# Nanobody replacements against a PepSY domain-containing protein

The target was a bacterial PepSY domain-containing protein. The site lay across several of its strands and the adjoining loops, where acidic side chains mixed with aromatic and basic ones. The binder was a 117-residue nanobody (VHH).

Target sequence: MKHAVAVLAALLLHPSISCADDAWRITTRGYGPIRAGMTPAEAARLMGTRLKTFEDRPMDAFCDDLSPEKGFEGVSLMVQNGRITRVVLSKPTARTLSGIQVGDSTARLKQVFGARLEIQPHKYDDDGFYYFVWEQGKRFGVKFEIGGNRVTEIYAGDESIRYVEGCS

Starting nanobody: QVQLQESGGGLVQPGGSLRLSCAASGFTLSDYNMRWYRQAPGEEREFVAFILYDGSGTNYADSVKGRFTISRDNGKNTLYLQMNSLKPEDTAVYFCVAKRAGQPYSWGQGTQVTVSS

All structures and changes in binding were computed, not measured. Numbering is sequential along each chain and follows no antibody scheme.

At the start, the binder's CDR3 reached target Asp65, Arg86, Tyr124 and Glu153, while CDR2 met target Lys91, Arg150 and Thr152. Each candidate was built on, and compared with, the parent sequence, meaning the best design up to then.

## D31L, Y32R and N59T

The candidate with D31L and Y32R in CDR1 and N59T in CDR2 was predicted to bind far less tightly than the parent sequence. Binder Asp31 and Tyr32 had only grazed the target, whereas Asn59 had hydrogen-bonded to target Arg150. No reliable pose emerged, and no single replacement could be blamed.

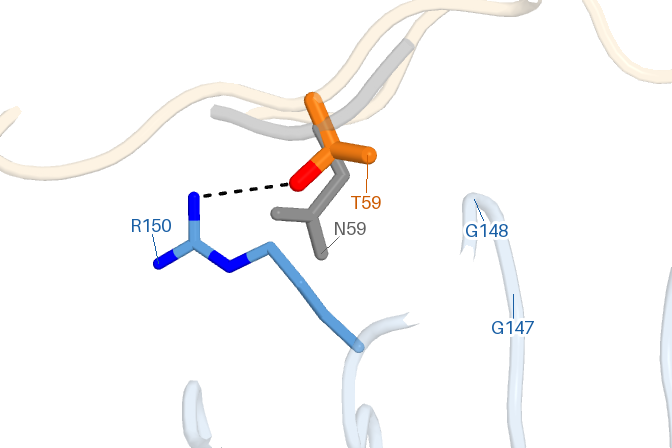
N59T near target Gly147, Gly148 and Arg150, with the old side chain gray, the new one orange and target residues blue. These views use one predicted model apiece and draw its polar contacts as dashes; only those that persist from model to model count as bonds in the text.

## G102W

With G102W in CDR3, predicted engagement of the target waned. The glycine backbone had hydrogen-bonded to target Arg86. Tryptophan instead lay against target Asp65 and Ser76, and binder Lys99 lost its salt bridge to target Glu153. Adding a side chain probably displaced a closely fitted loop.

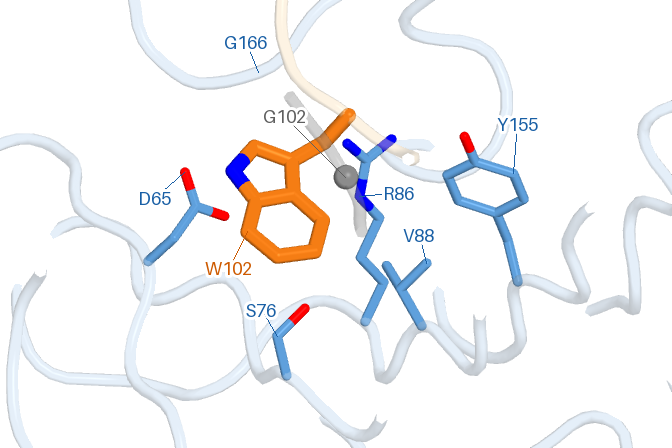
G102W with target Asp65, Ser76 and Arg86.

## Y53K

The binder with Y53K in CDR2 was expected to bind much less avidly than the parent sequence. Tyrosine had rested against target Lys91, and with lysine the complex could not be placed confidently. Losing the tyrosine and setting like charges together may both have contributed.

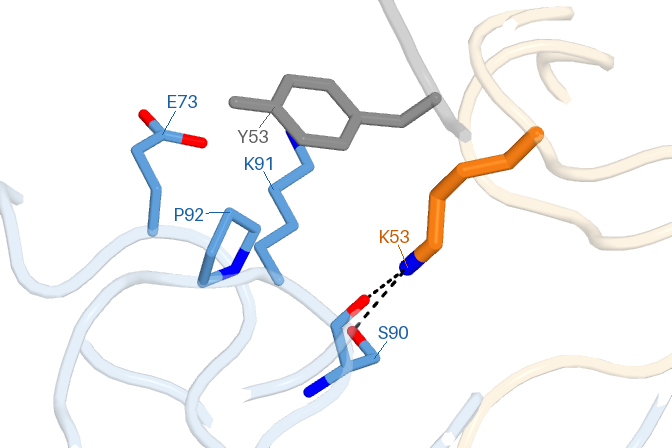
Y53K beside target Ser90, Lys91 and Pro92.

## R35Q

For R35Q in CDR1, computed binding was about as strong as before. Arginine had hydrogen-bonded to target Thr152, while glutamine made no lasting contact, so that bond appeared dispensable. The parent sequence kept Arg35.

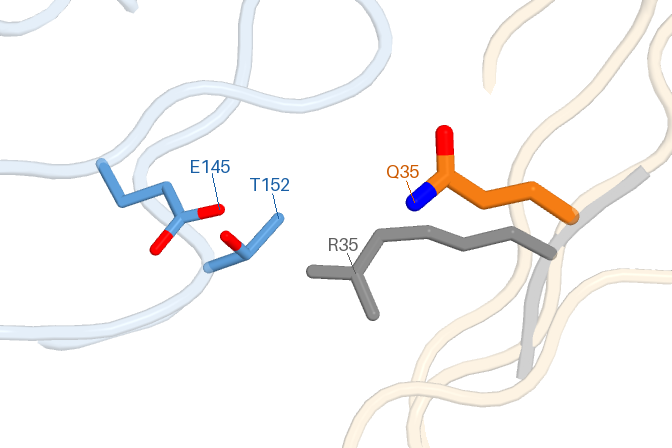
R35Q with target Glu145 and Thr152.

## G57I

Modeling G57I in CDR2 suggested greatly enhanced binding. Glycine had made no stable contact, but isoleucine packed against target Arg150, whose aliphatic stem suits a hydrophobic partner. Contacts shifted elsewhere too: binder Ala101 reached target Ser90 and Glu153, while binder Asn33 lost its hydrogen bond to Ser90. The gain may therefore have involved wider resettling. G57I entered the parent sequence.

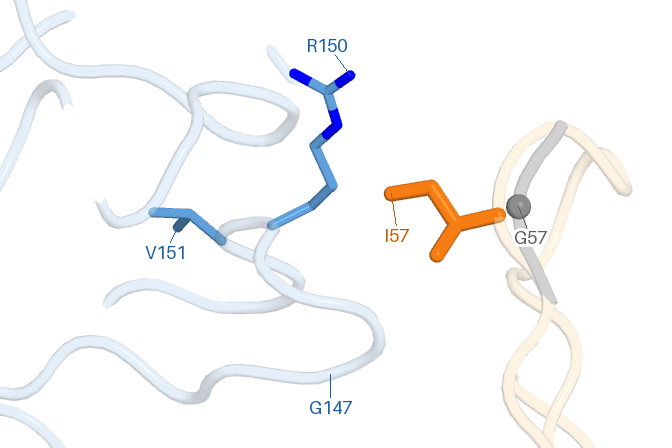
G57I near target Gly147, Arg150 and Val151, with the old binder laid onto the new pose.

## N59T and Q103G

Under N59T in CDR2 and Q103G in CDR3, predicted affinity moved upward. Binder Asn59 had lain against target Gly148; threonine hydrogen-bonded to target Asn149 and packed on Arg150. Glycine gave up the glutamine's hydrogen bond to target Asp65, while binder Asn33 regained its bond to target Ser90. Neither replacement could be credited alone, and both were carried forward.

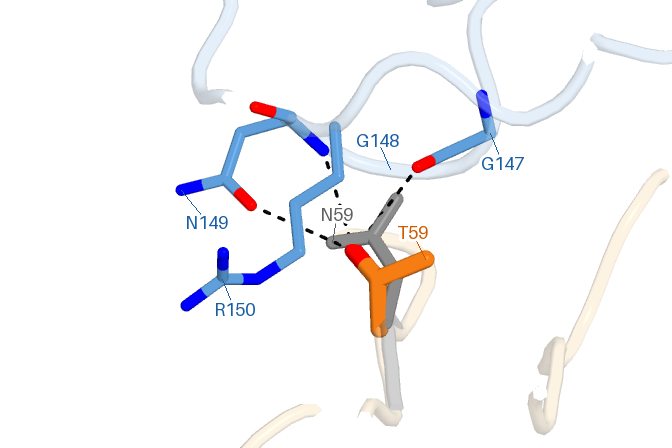
N59T near target Gly148, Asn149 and Arg150, with the old binder laid onto the new pose.

## G102P

The G102P candidate bound far less tightly in the prediction. The CDR3 glycine backbone had bonded to target Arg86 and Glu153. Proline kept the Arg86 bond and touched target Asp65 and Val88, but lost the bond to Glu153. Proline has no amide hydrogen to donate, and, like tryptophan, it may have disturbed a backbone fit that glycine allowed.

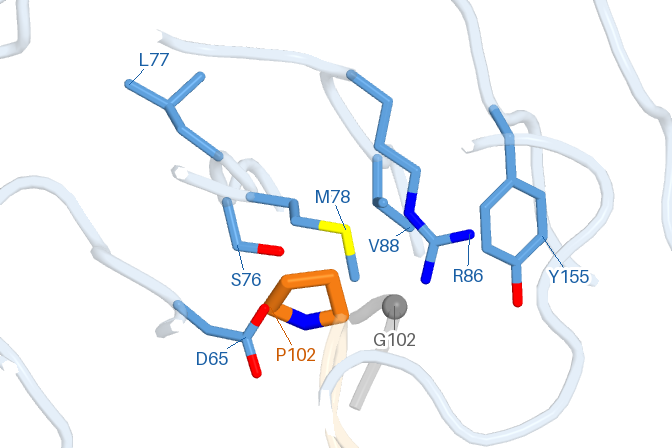
G102P with target Asp65, Arg86 and Val88.

## K99H, G102I and Y105V

With K99H, G102I and Y105V, all in CDR3, modeled engagement fell steeply. Histidine lost the lysine's salt bridge to target Glu153, isoleucine lost the glycine's backbone bonds, and valine lost the tyrosine's packing on target Tyr124, Val164 and Glu165. The binder shifted and made new contacts with target Phe54, which apparently could not compensate for the combined losses.

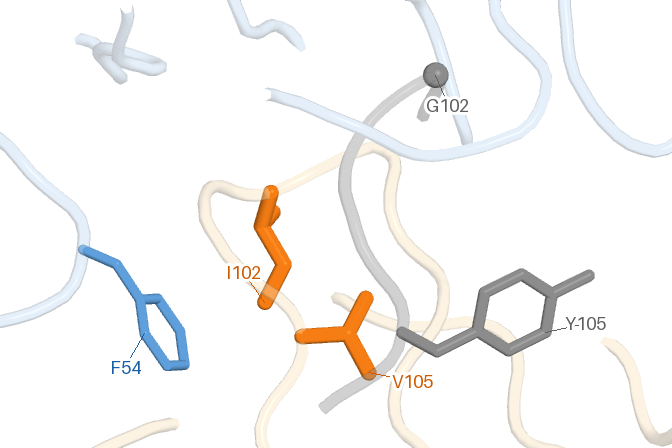
G102I and Y105V with target Phe54, the old binder laid onto the new pose.

## G103R

The binder carrying G103R in CDR3 was expected to bind far less avidly. Glycine had only brushed target Asp65 and the loop around Glu165. Arginine formed no salt bridge with these acids and lay against target Phe54. Neighboring binder Gly102 lost its backbone bonds to target Arg86 and Glu153, a plausible cause of the decline.

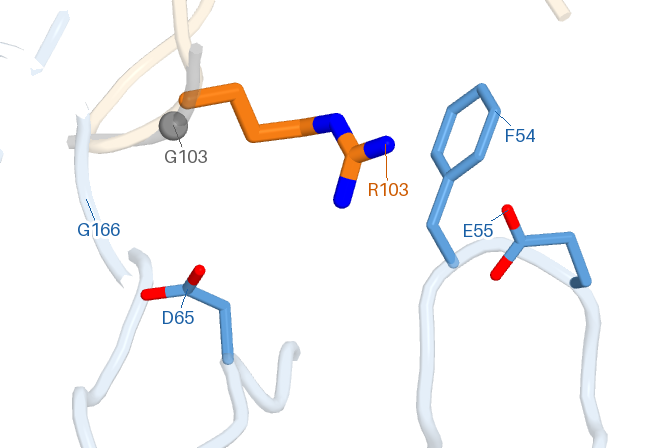
G103R with target Phe54, Glu55 and Asp65.

## L52R

For L52R in CDR2, predicted binding was much weaker. Leucine had packed against target Pro92, whereas arginine scarcely reached target Val102 and Gly103. A long, charged side chain may have suited this nonpolar spot poorly, though the contacts did not explain so large a loss.

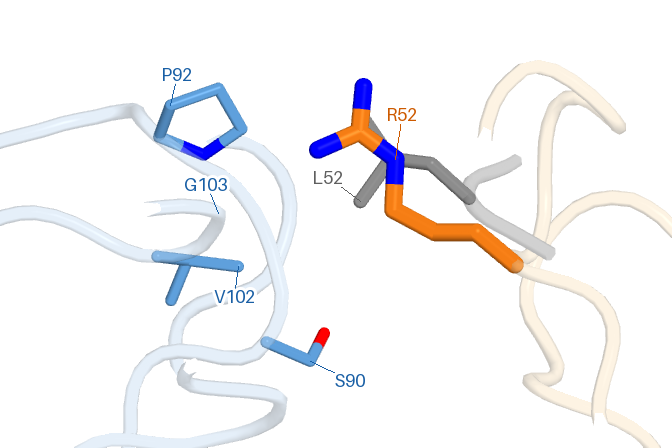
L52R with target Pro92, Val102 and Gly103.

## Y32E and Y53R

Modeled together, Y32E in CDR1 and Y53R in CDR2 appeared to impair binding severely. Glutamate lost the tyrosine's faint contact with target Phe54. Arginine stayed against target Lys91 and hydrogen-bonded to Ser90, but binder Asn33 lost its own bond there. A positive charge beside Lys91 was again a suspect, although Y32E could have contributed.

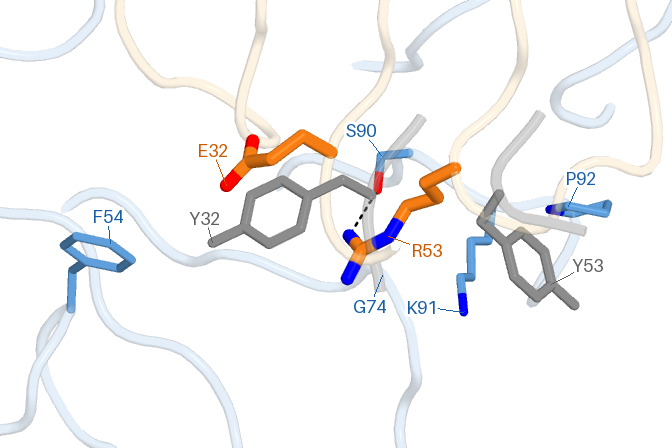
Y53R and Y32E with target Phe54, Ser90 and Lys91.

## S30Y, R100D and Y105R

Under S30Y in CDR1 with R100D and Y105R in CDR3, computed affinity dropped sharply. Binder Tyr30 barely reached target Lys91, and Asp100 traded the arginine's packing on target Phe54 for a marginal approach to acidic Glu153. Binder Arg105 formed salt bridges with target Asp125 and Glu145 but lost the tyrosine's contacts with Val164 and Glu165. The new charge pairs did not rescue the combination.

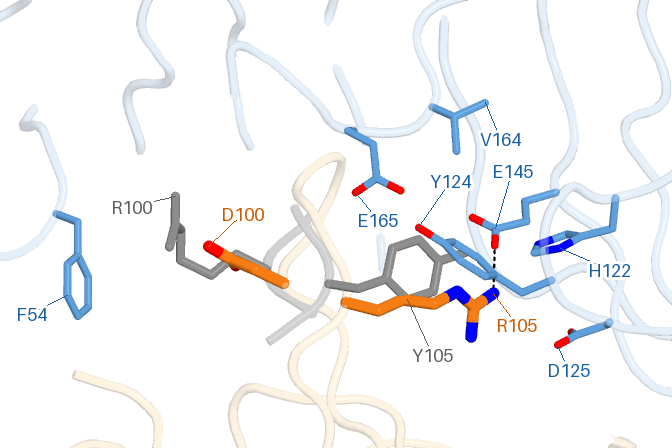
Y105R and R100D with target Phe54, Tyr124, Asp125 and Glu145.

## I57G

The I57G candidate, a reversion in CDR2, was predicted to bind about as tightly as the parent sequence. Glycine lost the isoleucine's packing on target Gly103 and Arg150. Given the earlier gain, the value of isoleucine seemed to depend on context, perhaps because binder Thr59 now also met Arg150. Ile57 was retained.

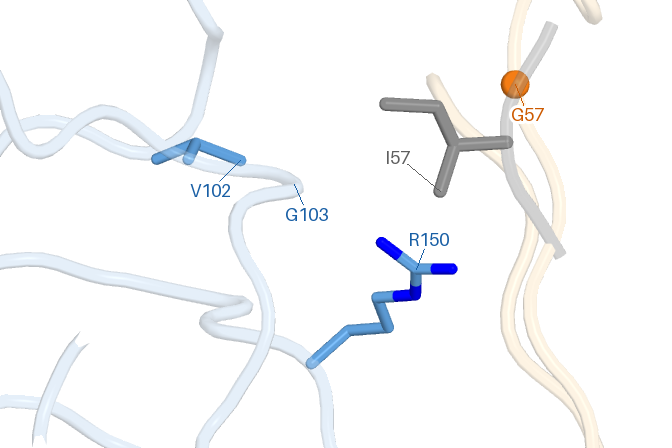
I57G with target Val102, Gly103 and Arg150.

## L52A, R100Y and G103Q

With L52A in CDR2 and R100Y and G103Q in CDR3, predicted engagement intensified. Alanine gave up the leucine's contact with target Pro92. Binder Tyr100 lay against target Gly74 and hydrogen-bonded to its backbone, where arginine had met Phe54. The restored Gln103 packed on target Asp65 and bonded to Ser76. The pose shifted, bringing binder Val2 to target Glu55 and binder Asp31 into a salt bridge with target Lys91. All three replacements were carried forward, their separate effects unresolved.

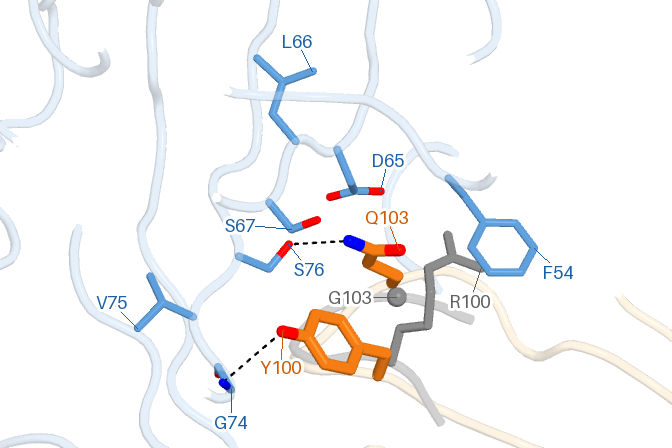
G103Q and R100Y with target Asp65, Gly74 and Ser76.

## N33D

The binder with N33D in CDR1 was expected to bind much less avidly. Asparagine had only lightly touched target Thr152 and Glu153. Aspartate, almost identical in shape, put a negative charge close to Glu153, making repulsion the likely explanation.

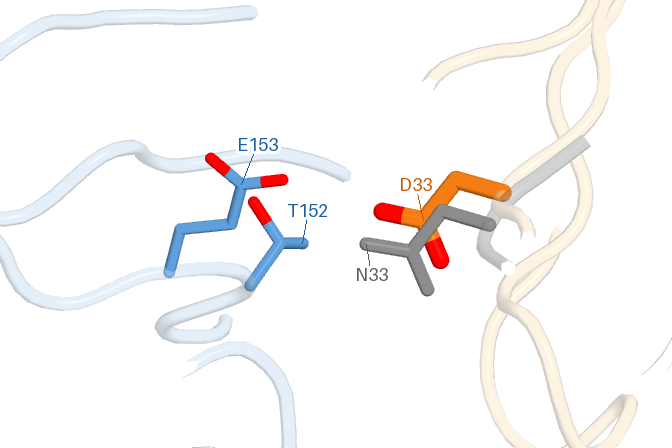
N33D beside target Thr152 and Glu153.

## Y53L, Y105T and S106V

For Y53L in CDR2 with Y105T and S106V in CDR3, computed binding was far weaker. Binder Tyr53 had covered target Lys91 and Pro92, binder Tyr105 had rested on target Tyr124, and binder Ser106 had grazed target Phe54. No dependable pose remained, possibly because both aromatic rings were removed at once.

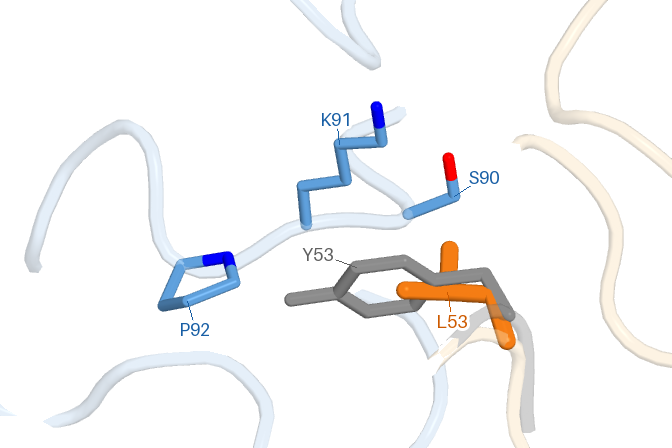
Y53L with target Ser90, Lys91 and Pro92.

## Y53F and Y105L

In the model, Y53F in CDR2 with Y105L in CDR3 appeared to impair binding greatly. Phenylalanine still packed on target Lys91 and Pro92, and leucine on target Tyr124. Binder Gln103 lost its bond to target Ser76, and binder Asp62 its bond to target Asp126, but these changes did not clearly account for the size of the decline.

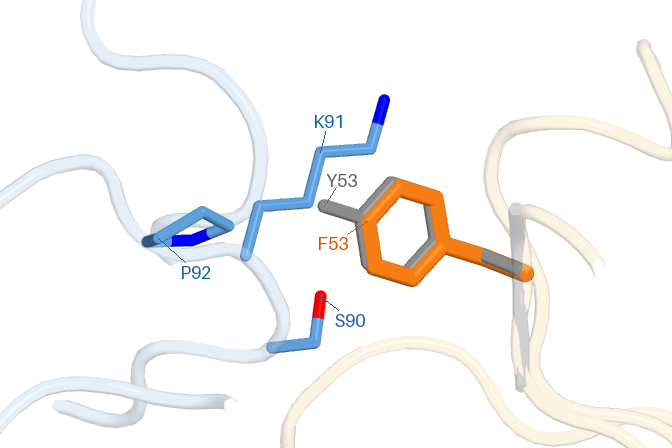
Y53F with target Ser90, Lys91 and Pro92.

## D31L

Under D31L in CDR1, predicted affinity hardly moved. The aspartate's salt bridge with target Lys91 gave way to leucine packing on target Glu73, suggesting that the bridge was not essential. The parent sequence kept Asp31.

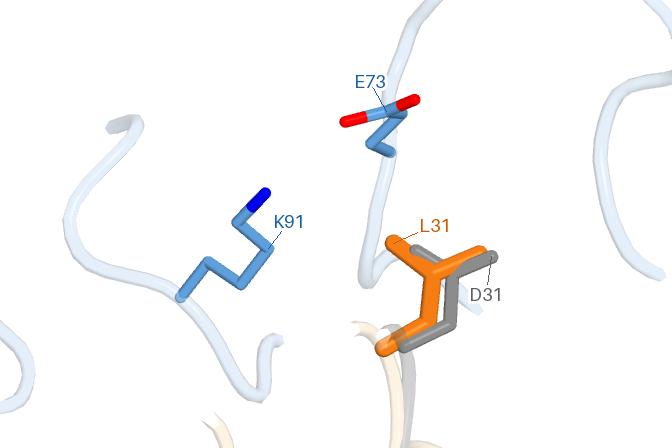
D31L with target Glu73 and Lys91.

## What the target wants from a binder

The best design differed from the start by L52A, G57I, N59T and R100Y. It was predicted to bind far better, with a confidently modeled interface.

Final nanobody: QVQLQESGGGLVQPGGSLRLSCAASGFTLSDYNMRWYRQAPGEEREFVAFIAYDGSITTYADSVKGRFTISRDNGKNTLYLQMNSLKPEDTAVYFCVAKYAGQPYSWGQGTQVTVSS

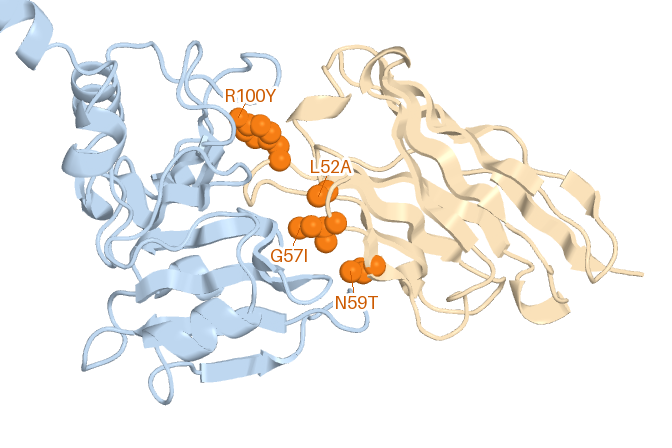
The final complex, with the target pale blue, the binder pale orange and side chains that differ from the start as orange spheres.

The predictions favored a CDR3 fitted closely against the target's strands. Binder Gly102 supplied backbone bonds to target Arg86 and Glu153, and every side chain tried there fared worse. Binder Lys99 supplied a positive charge for target Glu145 and Glu153, and Tyr105 a ring for target Tyr124, although neither was replaced alone. Binder Tyr100 and Gln103, adopted together with Ala52, offered uncharged hydrogen-bonding groups to target Gly74 and Ser76.

In CDR2, the predictions favored binder Tyr53 against target Lys91 and Pro92, with Thr59 by target Gly147. Hydrophobic Ile57 on target Arg150 helped in one background and was dispensable in another. Binder positions 31 and 35 each tolerated an uncharged replacement.

The predictions disfavored an acid at binder position 33, lysine at 53, and arginine at 52 or 103. Despite the site's many acidic residues, adding positive charge to the binder never improved a candidate.